# Editing a nanobody against ferrous iron transport protein A

The target was ferrous iron transport protein A from Thiodictyon: MRVGERGRVQGFAEGGRAYRRKLLSMGLTPGVQFQVLRVAPLGDPVEVRVRGSNLSLRRDEAATLRVERLT

The starting nanobody, with both chains numbered sequentially, was: QVQLQESGGGLVQAGGSLRLSCAAAGRTSSINLMGWFRQAPGKEREFVGTMELSDDDTYYADSVKGRFIISRDNAKNTVYLQMNSLKPEDTAVYYCAALVLDRRLGSLLWYWGQGTQVTVSS

Computed backbone of the complex, before any changes:
Amino acid sequence: MRVGERGRVQGFAEGGRAYRRKLLSMGLTPGVQFQVLRVAPLGDPVEVRVRGSNLSLRRDEAATLRVERLT
Amino acid sequence: QVQLQESGGGLVQAGGSLRLSCAAAGRTSSINLMGWFRQAPGKEREFVGTMELSDDDTYYADSVKGRFIISRDNAKNTVYLQMNSLKPEDTAVYYCAALVLDRRLGSLLWYWGQGTQVTVSS
Repeated sequence: MRVGERGRVQGFAEGGRAYRRKLLSMGLTPGVQFQVLRVAPLGDPVEVRVRGSNLSLRRDEAATLRVERLT
Repeated sequence: QVQLQESGGGLVQAGGSLRLSCAAAGRTSSINLMGWFRQAPGKEREFVGTMELSDDDTYYADSVKGRFIISRDNAKNTVYLQMNSLKPEDTAVYYCAALVLDRRLGSLLWYWGQGTQVTVSS
């Protein structure tokens, strides 16, 4: 996804129990909407806005999300 | 497709206990994880806890750790949330959710139920 795009969390990639748990505790719960704010030059980290807060995701963490693009 | 049905919600006094149930139907063999989320009025849906169905490993949000216990029956189609030492802050609609493997997509996708109301009075 690119800067400014909005998405909704639908699930996760297979595996990565620790990644799933971290993402859940950060507020990336089922159905939550987010907006991509910034993608660093190497694609790591990715900043997103979720629930009025900014979150910084590592590439591995971002790659674990399965999302529906909204815009 | 997986269907989830929560039950066991109700009104309980602070300090009390309540046990929620979530029955899964449909393609239950594809469920990798079941868990609980909650949403209080005016707030976003919050993670409560999960159980990995392969080995029964559990993981809880800090706010409920030590008070809430996730378990399941031997049939592995029903999980429970035992809520002890309940506080008014635990008042919310509680949702059962499942991560289900979609082999065509190679992804785990969330399914969740309709929710059950838990009200903790002071």

Every structure and every effect on binding described here was computed, and none was measured.

1. L109S/W110F changed two CDR3 residues. Leu109 lay against target Gln10, while Trp110 paired backbones with Gln10 and covered target Phe12, Leu24 and Pro30. Against the parent sequence, here the starting design, the variant was predicted to bind more weakly and was dropped. It gave no reliable pose. Both edits removed nonpolar surface, but their effects could not be separated.

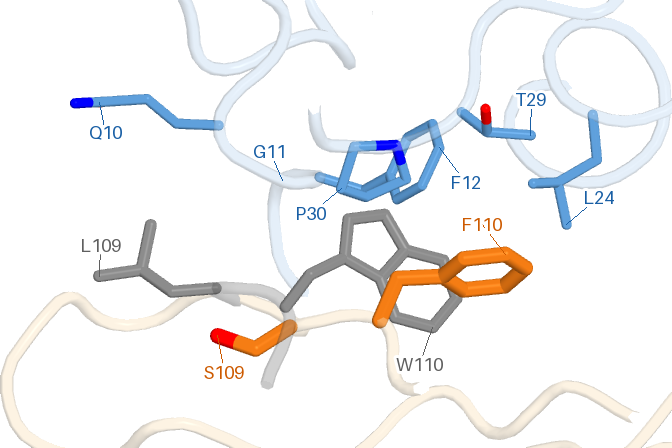
W110F and L109S near target Gln10, Phe12, Leu24 and Pro30, with old side chains gray, new ones orange and target residues blue. These views use one predicted model apiece and draw its polar contacts as dashes; a bond that most other predictions lack is treated as absent in the text.

2. T50H/L99I/S107R altered CDR2 Thr50, which grazed target Leu24, and CDR3 Leu99 and Ser107, which respectively touched target Phe12 and hydrogen-bonded to target Arg66. Next to the parent sequence, the variant was predicted to bind far worse. Its placement was uncertain. An arginine facing Arg66 may have been repelled, though either other edit could have contributed.

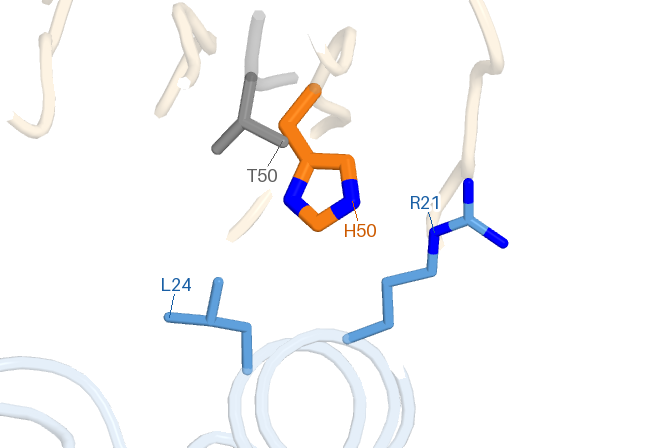
T50H beside target Arg21 and Leu24.

3. E52D/L109V shortened CDR2 Glu52, which formed salt bridges with target Arg17 and Arg20, and Leu109, the neighbor of target Gln10. Under these edits, the modelled interaction was disfavored. No dependable complex emerged. Aspartate keeps the charge but is one methylene shorter, so it may have struggled to reach both arginines.

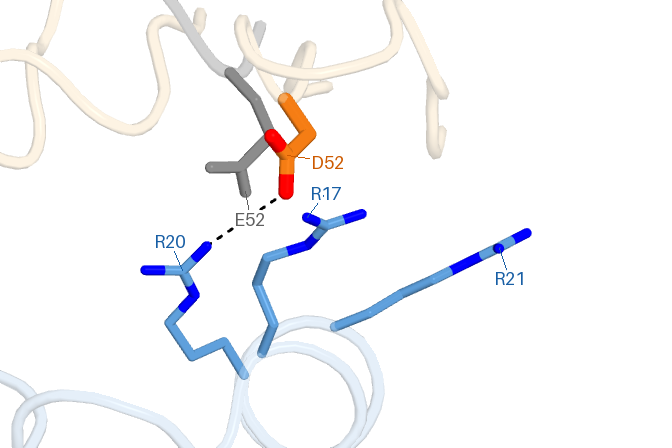
E52D with target Arg17, Arg20 and Arg21.

4. E52D/S107N made the same change opposite target Arg17 and Arg20 and replaced the serine bonded to target Arg66. The pair weakened predicted binding, again leaving the pose unresolved. Two losses sharing E52D cast suspicion on the shorter acid, but it was never tested alone.

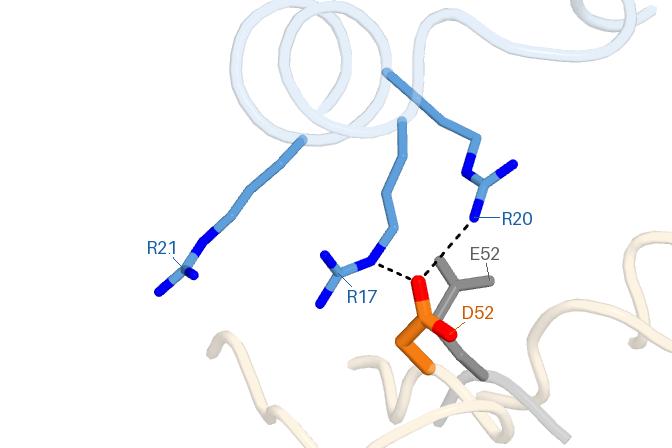
E52D facing the target's Arg17, Arg20 and Arg21.

5. Y59R replaced the CDR2 tyrosine that rested on target Arg21. Compared with the parent sequence, the variant was expected to bind more weakly. It could not be docked with confidence. The likely trouble was a positive charge brought up to a helix already carrying Arg17, Arg20 and Arg21.

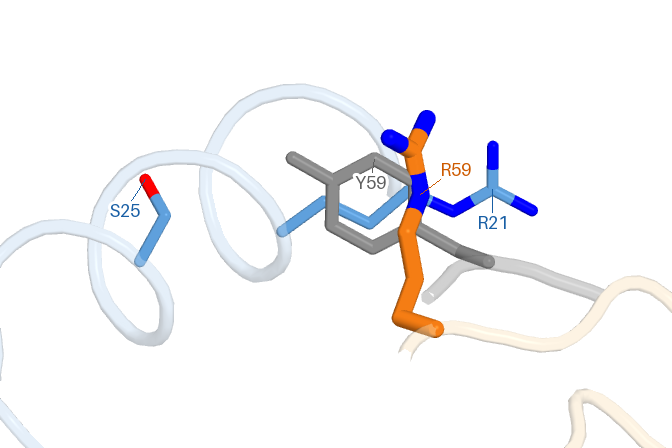
Y59R near target Arg21 and Ser25.

6. W110F, now alone, trimmed the ring that covered target Phe12, Leu24 and Pro30. Next to the parent sequence, the variant was predicted to bind about equally well, and it was not adopted. Phe110 kept Phe12 and Pro30 but lost Leu24 and the backbone bond to Gln10, and binder Leu109 also left Gln10. The indole thus seemed dispensable, which pointed to L109S, alone or in combination, as the problem in the first variant.

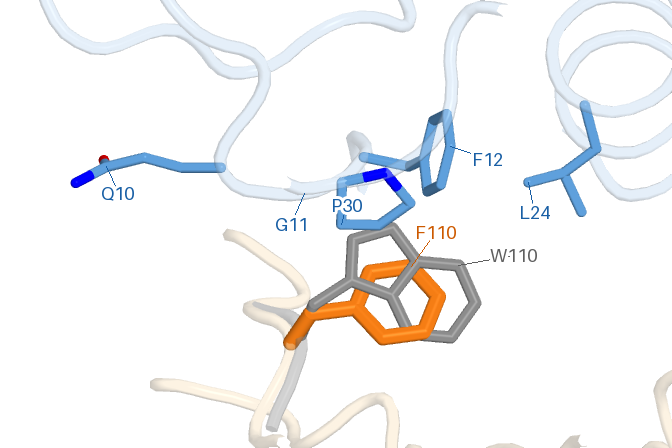
W110F among target Gln10, Phe12, Leu24 and Pro30.

7. D55W/L99D/L101N replaced CDR2 Asp55, salt-bridged to target Arg17, and the CDR3 leucines lying against target Phe12 and Glu14, respectively. With these edits, the predicted interaction was strongly disfavored. There was no trustworthy pose to inspect. Removing a salt bridge and putting a carboxylate against an aromatic ring were both plausible costs.

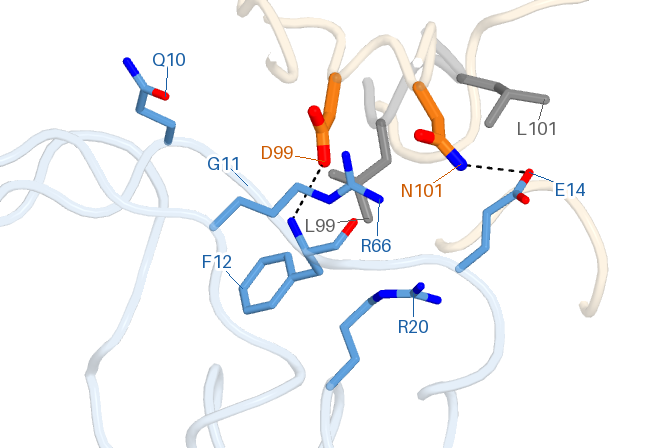
L99D and L101N near target Phe12, Glu14 and Arg20.

8. T50I/L109Q changed the threonine at the edge of target Leu24 and the leucine on target Gln10. Their effect on computed binding was to weaken it, and the nanobody found no well-defined position. The parent's sparse contacts at these sites did not explain the loss.

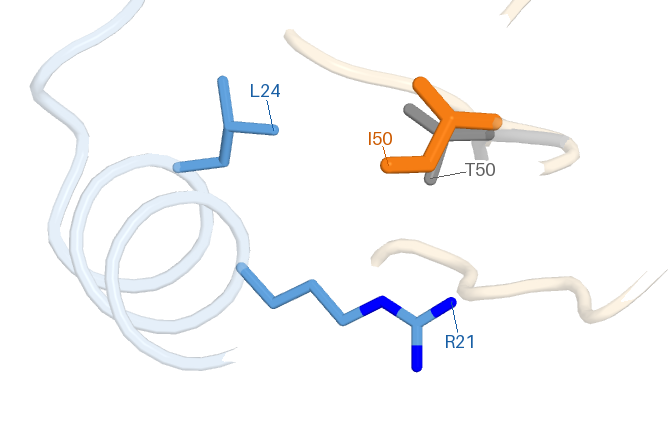
T50I next to target Arg21 and Leu24.

9. Y59L/G106K/W110S replaced the tyrosine on target Arg21, a CDR3 glycine that only brushed target Glu14, and the tryptophan over target Phe12, Leu24 and Pro30. The variant was predicted to bind more tightly than the parent sequence and took its place. Leu59 reached target Leu24 as well as Arg21, and Lys106 paired backbones with Glu14. Ser110 kept Pro30 and the backbone bond to Gln10, and added a side-chain hydrogen bond to that residue's backbone.

Elsewhere, binder Phe47 gained target Thr29 and binder Thr58 bonded through its backbone to Arg21, while binder Phe37, Leu108 and Leu109 lost contact with Leu24, Glu14 and Gln10, respectively. Closer pairing of CDR3 with the target's main chain may have outweighed the lost ring, but no single edit could be credited.

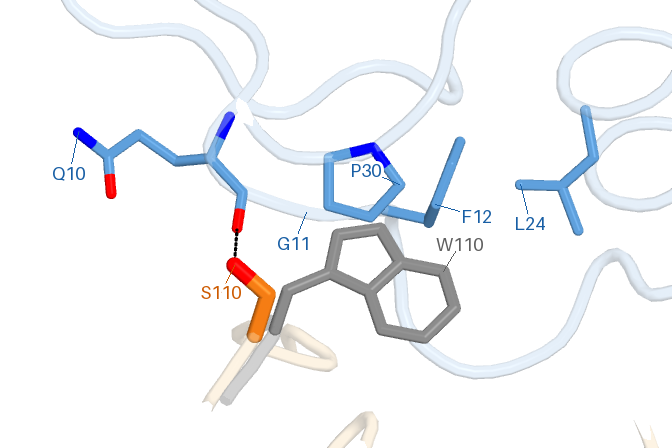
W110S with target Gln10, Phe12, Leu24 and Pro30.

10. S107Q lengthened the CDR3 residue that touched and hydrogen-bonded to target Arg66. Next to the new parent sequence, the variant was predicted to bind worse. Gln107 kept both interactions, but binder Lys106 lost its backbone bond to target Glu14. The larger side chain probably nudged the loop away, consistent with the losses seen in variants carrying arginine or asparagine here.

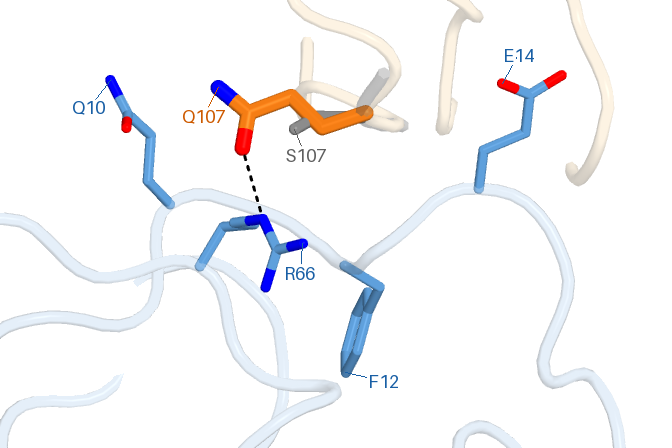
S107Q near target Arg66 and Glu14.

11. L99E/L108S changed two CDR3 partners of target Phe12: Leu99 met it through side-chain contact, and Leu108 through a backbone hydrogen bond. Under this pair, the modelled interaction was heavily disfavored, and no credible pose remained. An acid at 99 again looked ill-suited to Phe12. Serine could in principle keep the backbone bond at 108, but might support the loop less well.

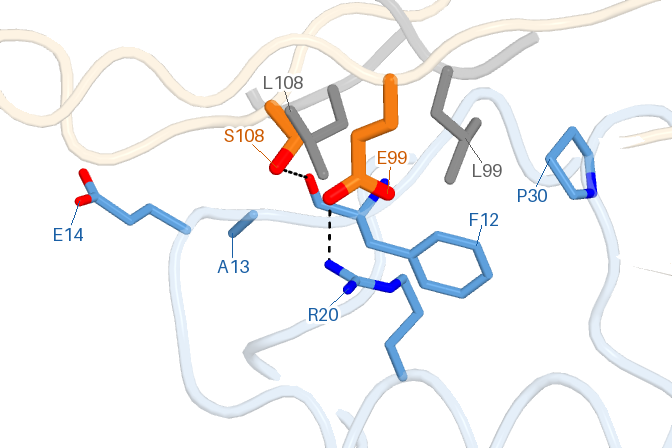
L108S and L99E around target Phe12, Glu14 and Arg20.

12. K106G/L108Q/L109Y altered Lys106 and Leu108, backbone partners of target Glu14 and Phe12, and Leu109, by now only marginally in contact with target Gln10. Together they greatly weakened predicted binding. The binding mode was undetermined. A flexible glycine and two replaced leucines may have loosened the stretch of CDR3 that ran along the target strand.

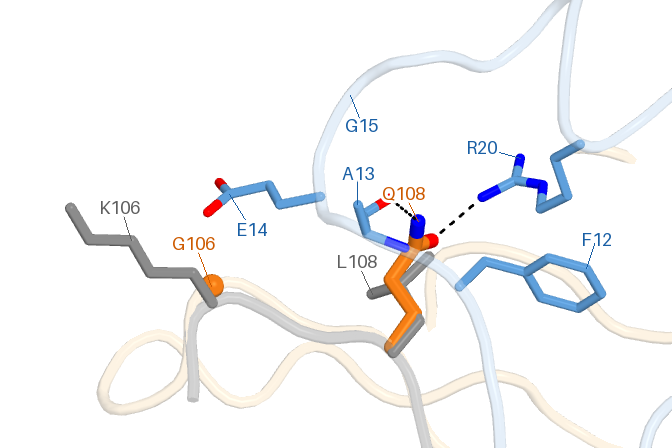
L108Q and K106G beside target Phe12, Glu14 and Arg20.

13. T58F replaced the CDR2 threonine whose backbone hydrogen-bonded to target Arg21. Relative to the parent sequence, the variant was expected to bind more tightly, and the edit was carried forward. Phe58 itself scarcely met Arg21. Binder Leu59 shifted from Arg21 to target Ser25 while keeping Leu24, and binder Ser54 lost a hydrogen bond to target Arg17. The contacts did not readily explain the gain, which may have come indirectly from resettling CDR2.

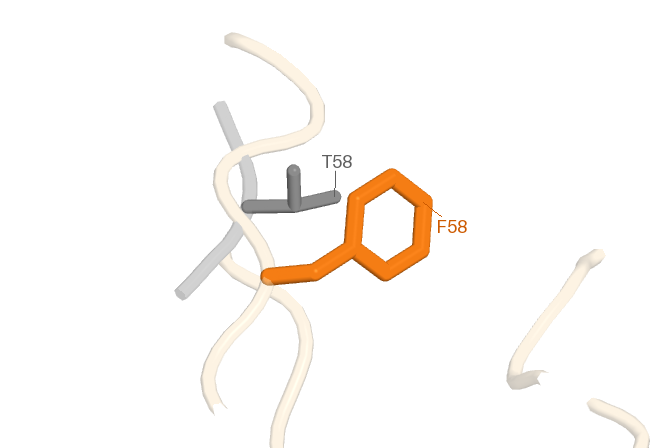
T58F, with no target residue close enough to be drawn.

14. L59Y restored the original tyrosine where leucine now sat against target Leu24 and Ser25. Next to the parent sequence, the variant was predicted to bind far worse. Tyr59 returned to target Arg21 and hydrogen-bonded to Ser25, while binder Phe47 picked up Leu24. Despite those contacts, this single edit showed that leucine was preferred in this background, probably because its compact, nonpolar side chain fitted against Leu24.

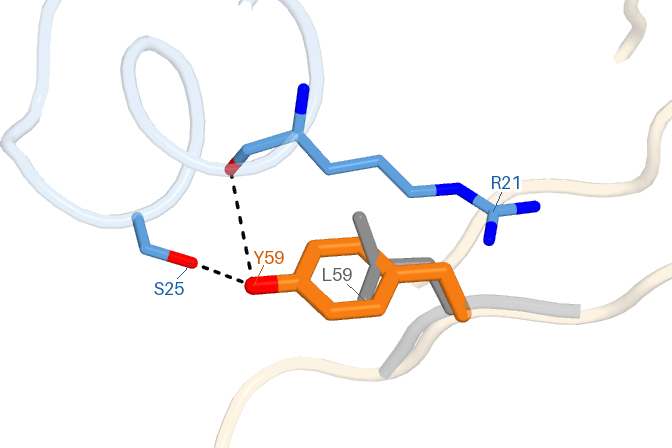
L59Y near target Arg21 and Ser25, with the old binder laid onto the new pose.

15. F58R/L101F/S107R changed Phe58 at the fringe of target Arg21, Leu101 on target Glu14, and Ser107 on target Arg66. With these edits, the computed interaction was strongly disfavored. No convincing arrangement was found. Both new arginines were introduced near target arginines, so repulsion was a reasonable suspect, although added bulk at 101 could not be excluded.

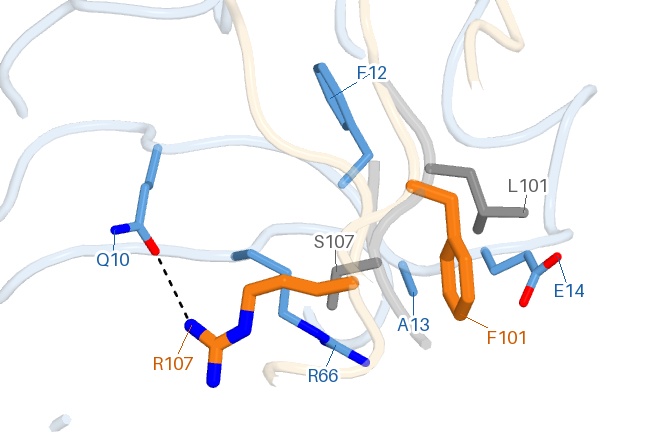
S107R and L101F near target Glu14 and Arg66.

16. L59N/L108F replaced Leu59, on target Leu24 and Ser25, and Leu108, which paired backbones with target Phe12 and now also leaned on target Arg20. The edits sharply weakened predicted binding and left the pose in doubt. Asparagine would offer Leu24 little nonpolar surface, and phenylalanine may have crowded the space beside Arg20.

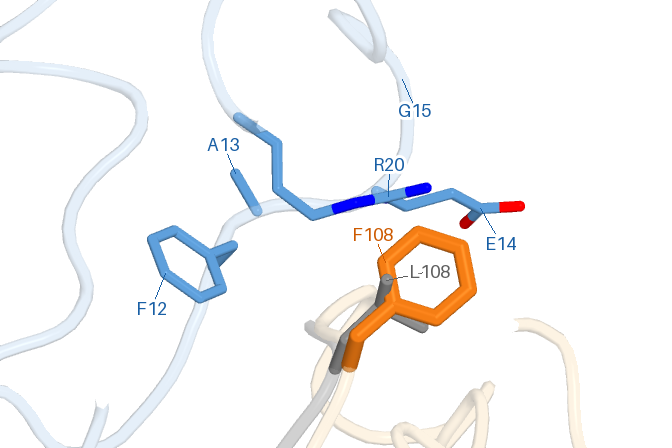
L108F with target Phe12, Glu14 and Arg20.

17. L59E/L99G removed the leucine on target Leu24 and Ser25 and the one on target Phe12. Against the parent sequence, the variant was predicted to bind much more weakly. It had no reliable pose of its own. Any attraction between Glu59 and nearby target Arg21 apparently failed to offset giving up two hydrophobic contacts.

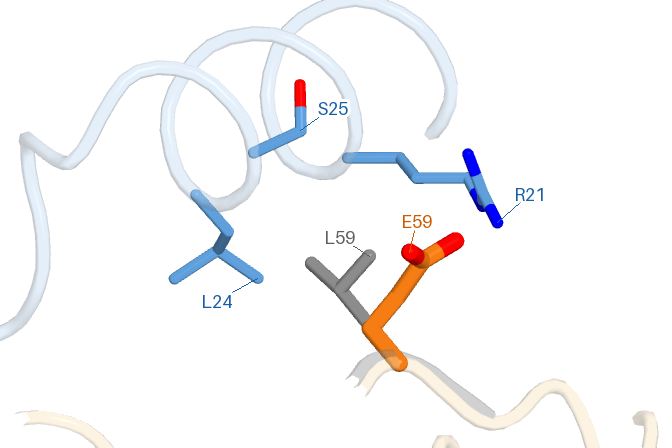
L59E near target Arg21, Leu24 and Ser25, with the variant laid onto the earlier design's pose.

18. L101K/K106R changed two CDR3 residues at target Glu14: Leu101 lay against it, and Lys106 bonded to it backbone to backbone. Next to the parent sequence, the variant was predicted to bind better, and both edits were kept. Lys101 preserved the close contact and added a salt bridge to Glu14, while Arg106 retained the backbone bond. The new charge pair was the likeliest explanation, though neither edit was isolated.

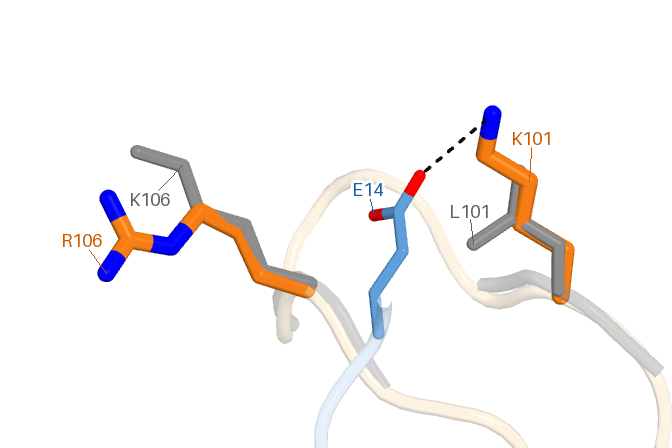
K106R and L101K at target Glu14.

The best design overall carried T58F/Y59L/L101K/G106R/W110S. It was predicted to bind far better than the starting nanobody, with moderate confidence in the modelled interface. Its sequence was: QVQLQESGGGLVQAGGSLRLSCAAAGRTSSINLMGWFRQAPGKEREFVGTMELSDDDFLYADSVKGRFIISRDNAKNTVYLQMNSLKPEDTAVYYCAALVKDRRLRSLLSYWGQGTQVTVSS

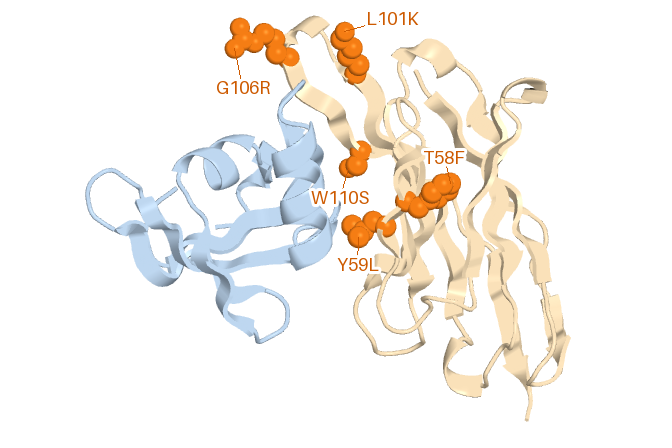
The whole final complex, with the target pale blue, the binder pale orange and side chains that differ from the start as orange spheres.

The predictions favored a CDR3 that paired its backbone with the target's, with binder positions 106, 108 and 110 meeting Glu14, Phe12 and Gln10. The preferred side chains there were a basic residue at 106, leucine at 108 and serine at 110, with a small serine at 107 for target Arg66. Binder Leu99 against Phe12 and Leu59 against Leu24 and Ser25 supplied nonpolar contact, and Phe58 helped for reasons that remained unclear. Framework Phe37, Phe47 and Trp112, never edited, covered target Thr29 and Pro30.

Charge was best matched locally. Binder Glu52, Asp55 and Asp57 faced the target's Arg17, Arg20 and Arg21, binder Glu44 met Arg51, and binder Lys101 met Glu14. The predictions argued against positive charge near the target's arginines, larger residues at 107, and tyrosine or polar residues in place of Leu59. Shortening Glu52 or replacing Leu99, Leu108 or Leu109 also looked unwise, although that evidence came only from combined edits.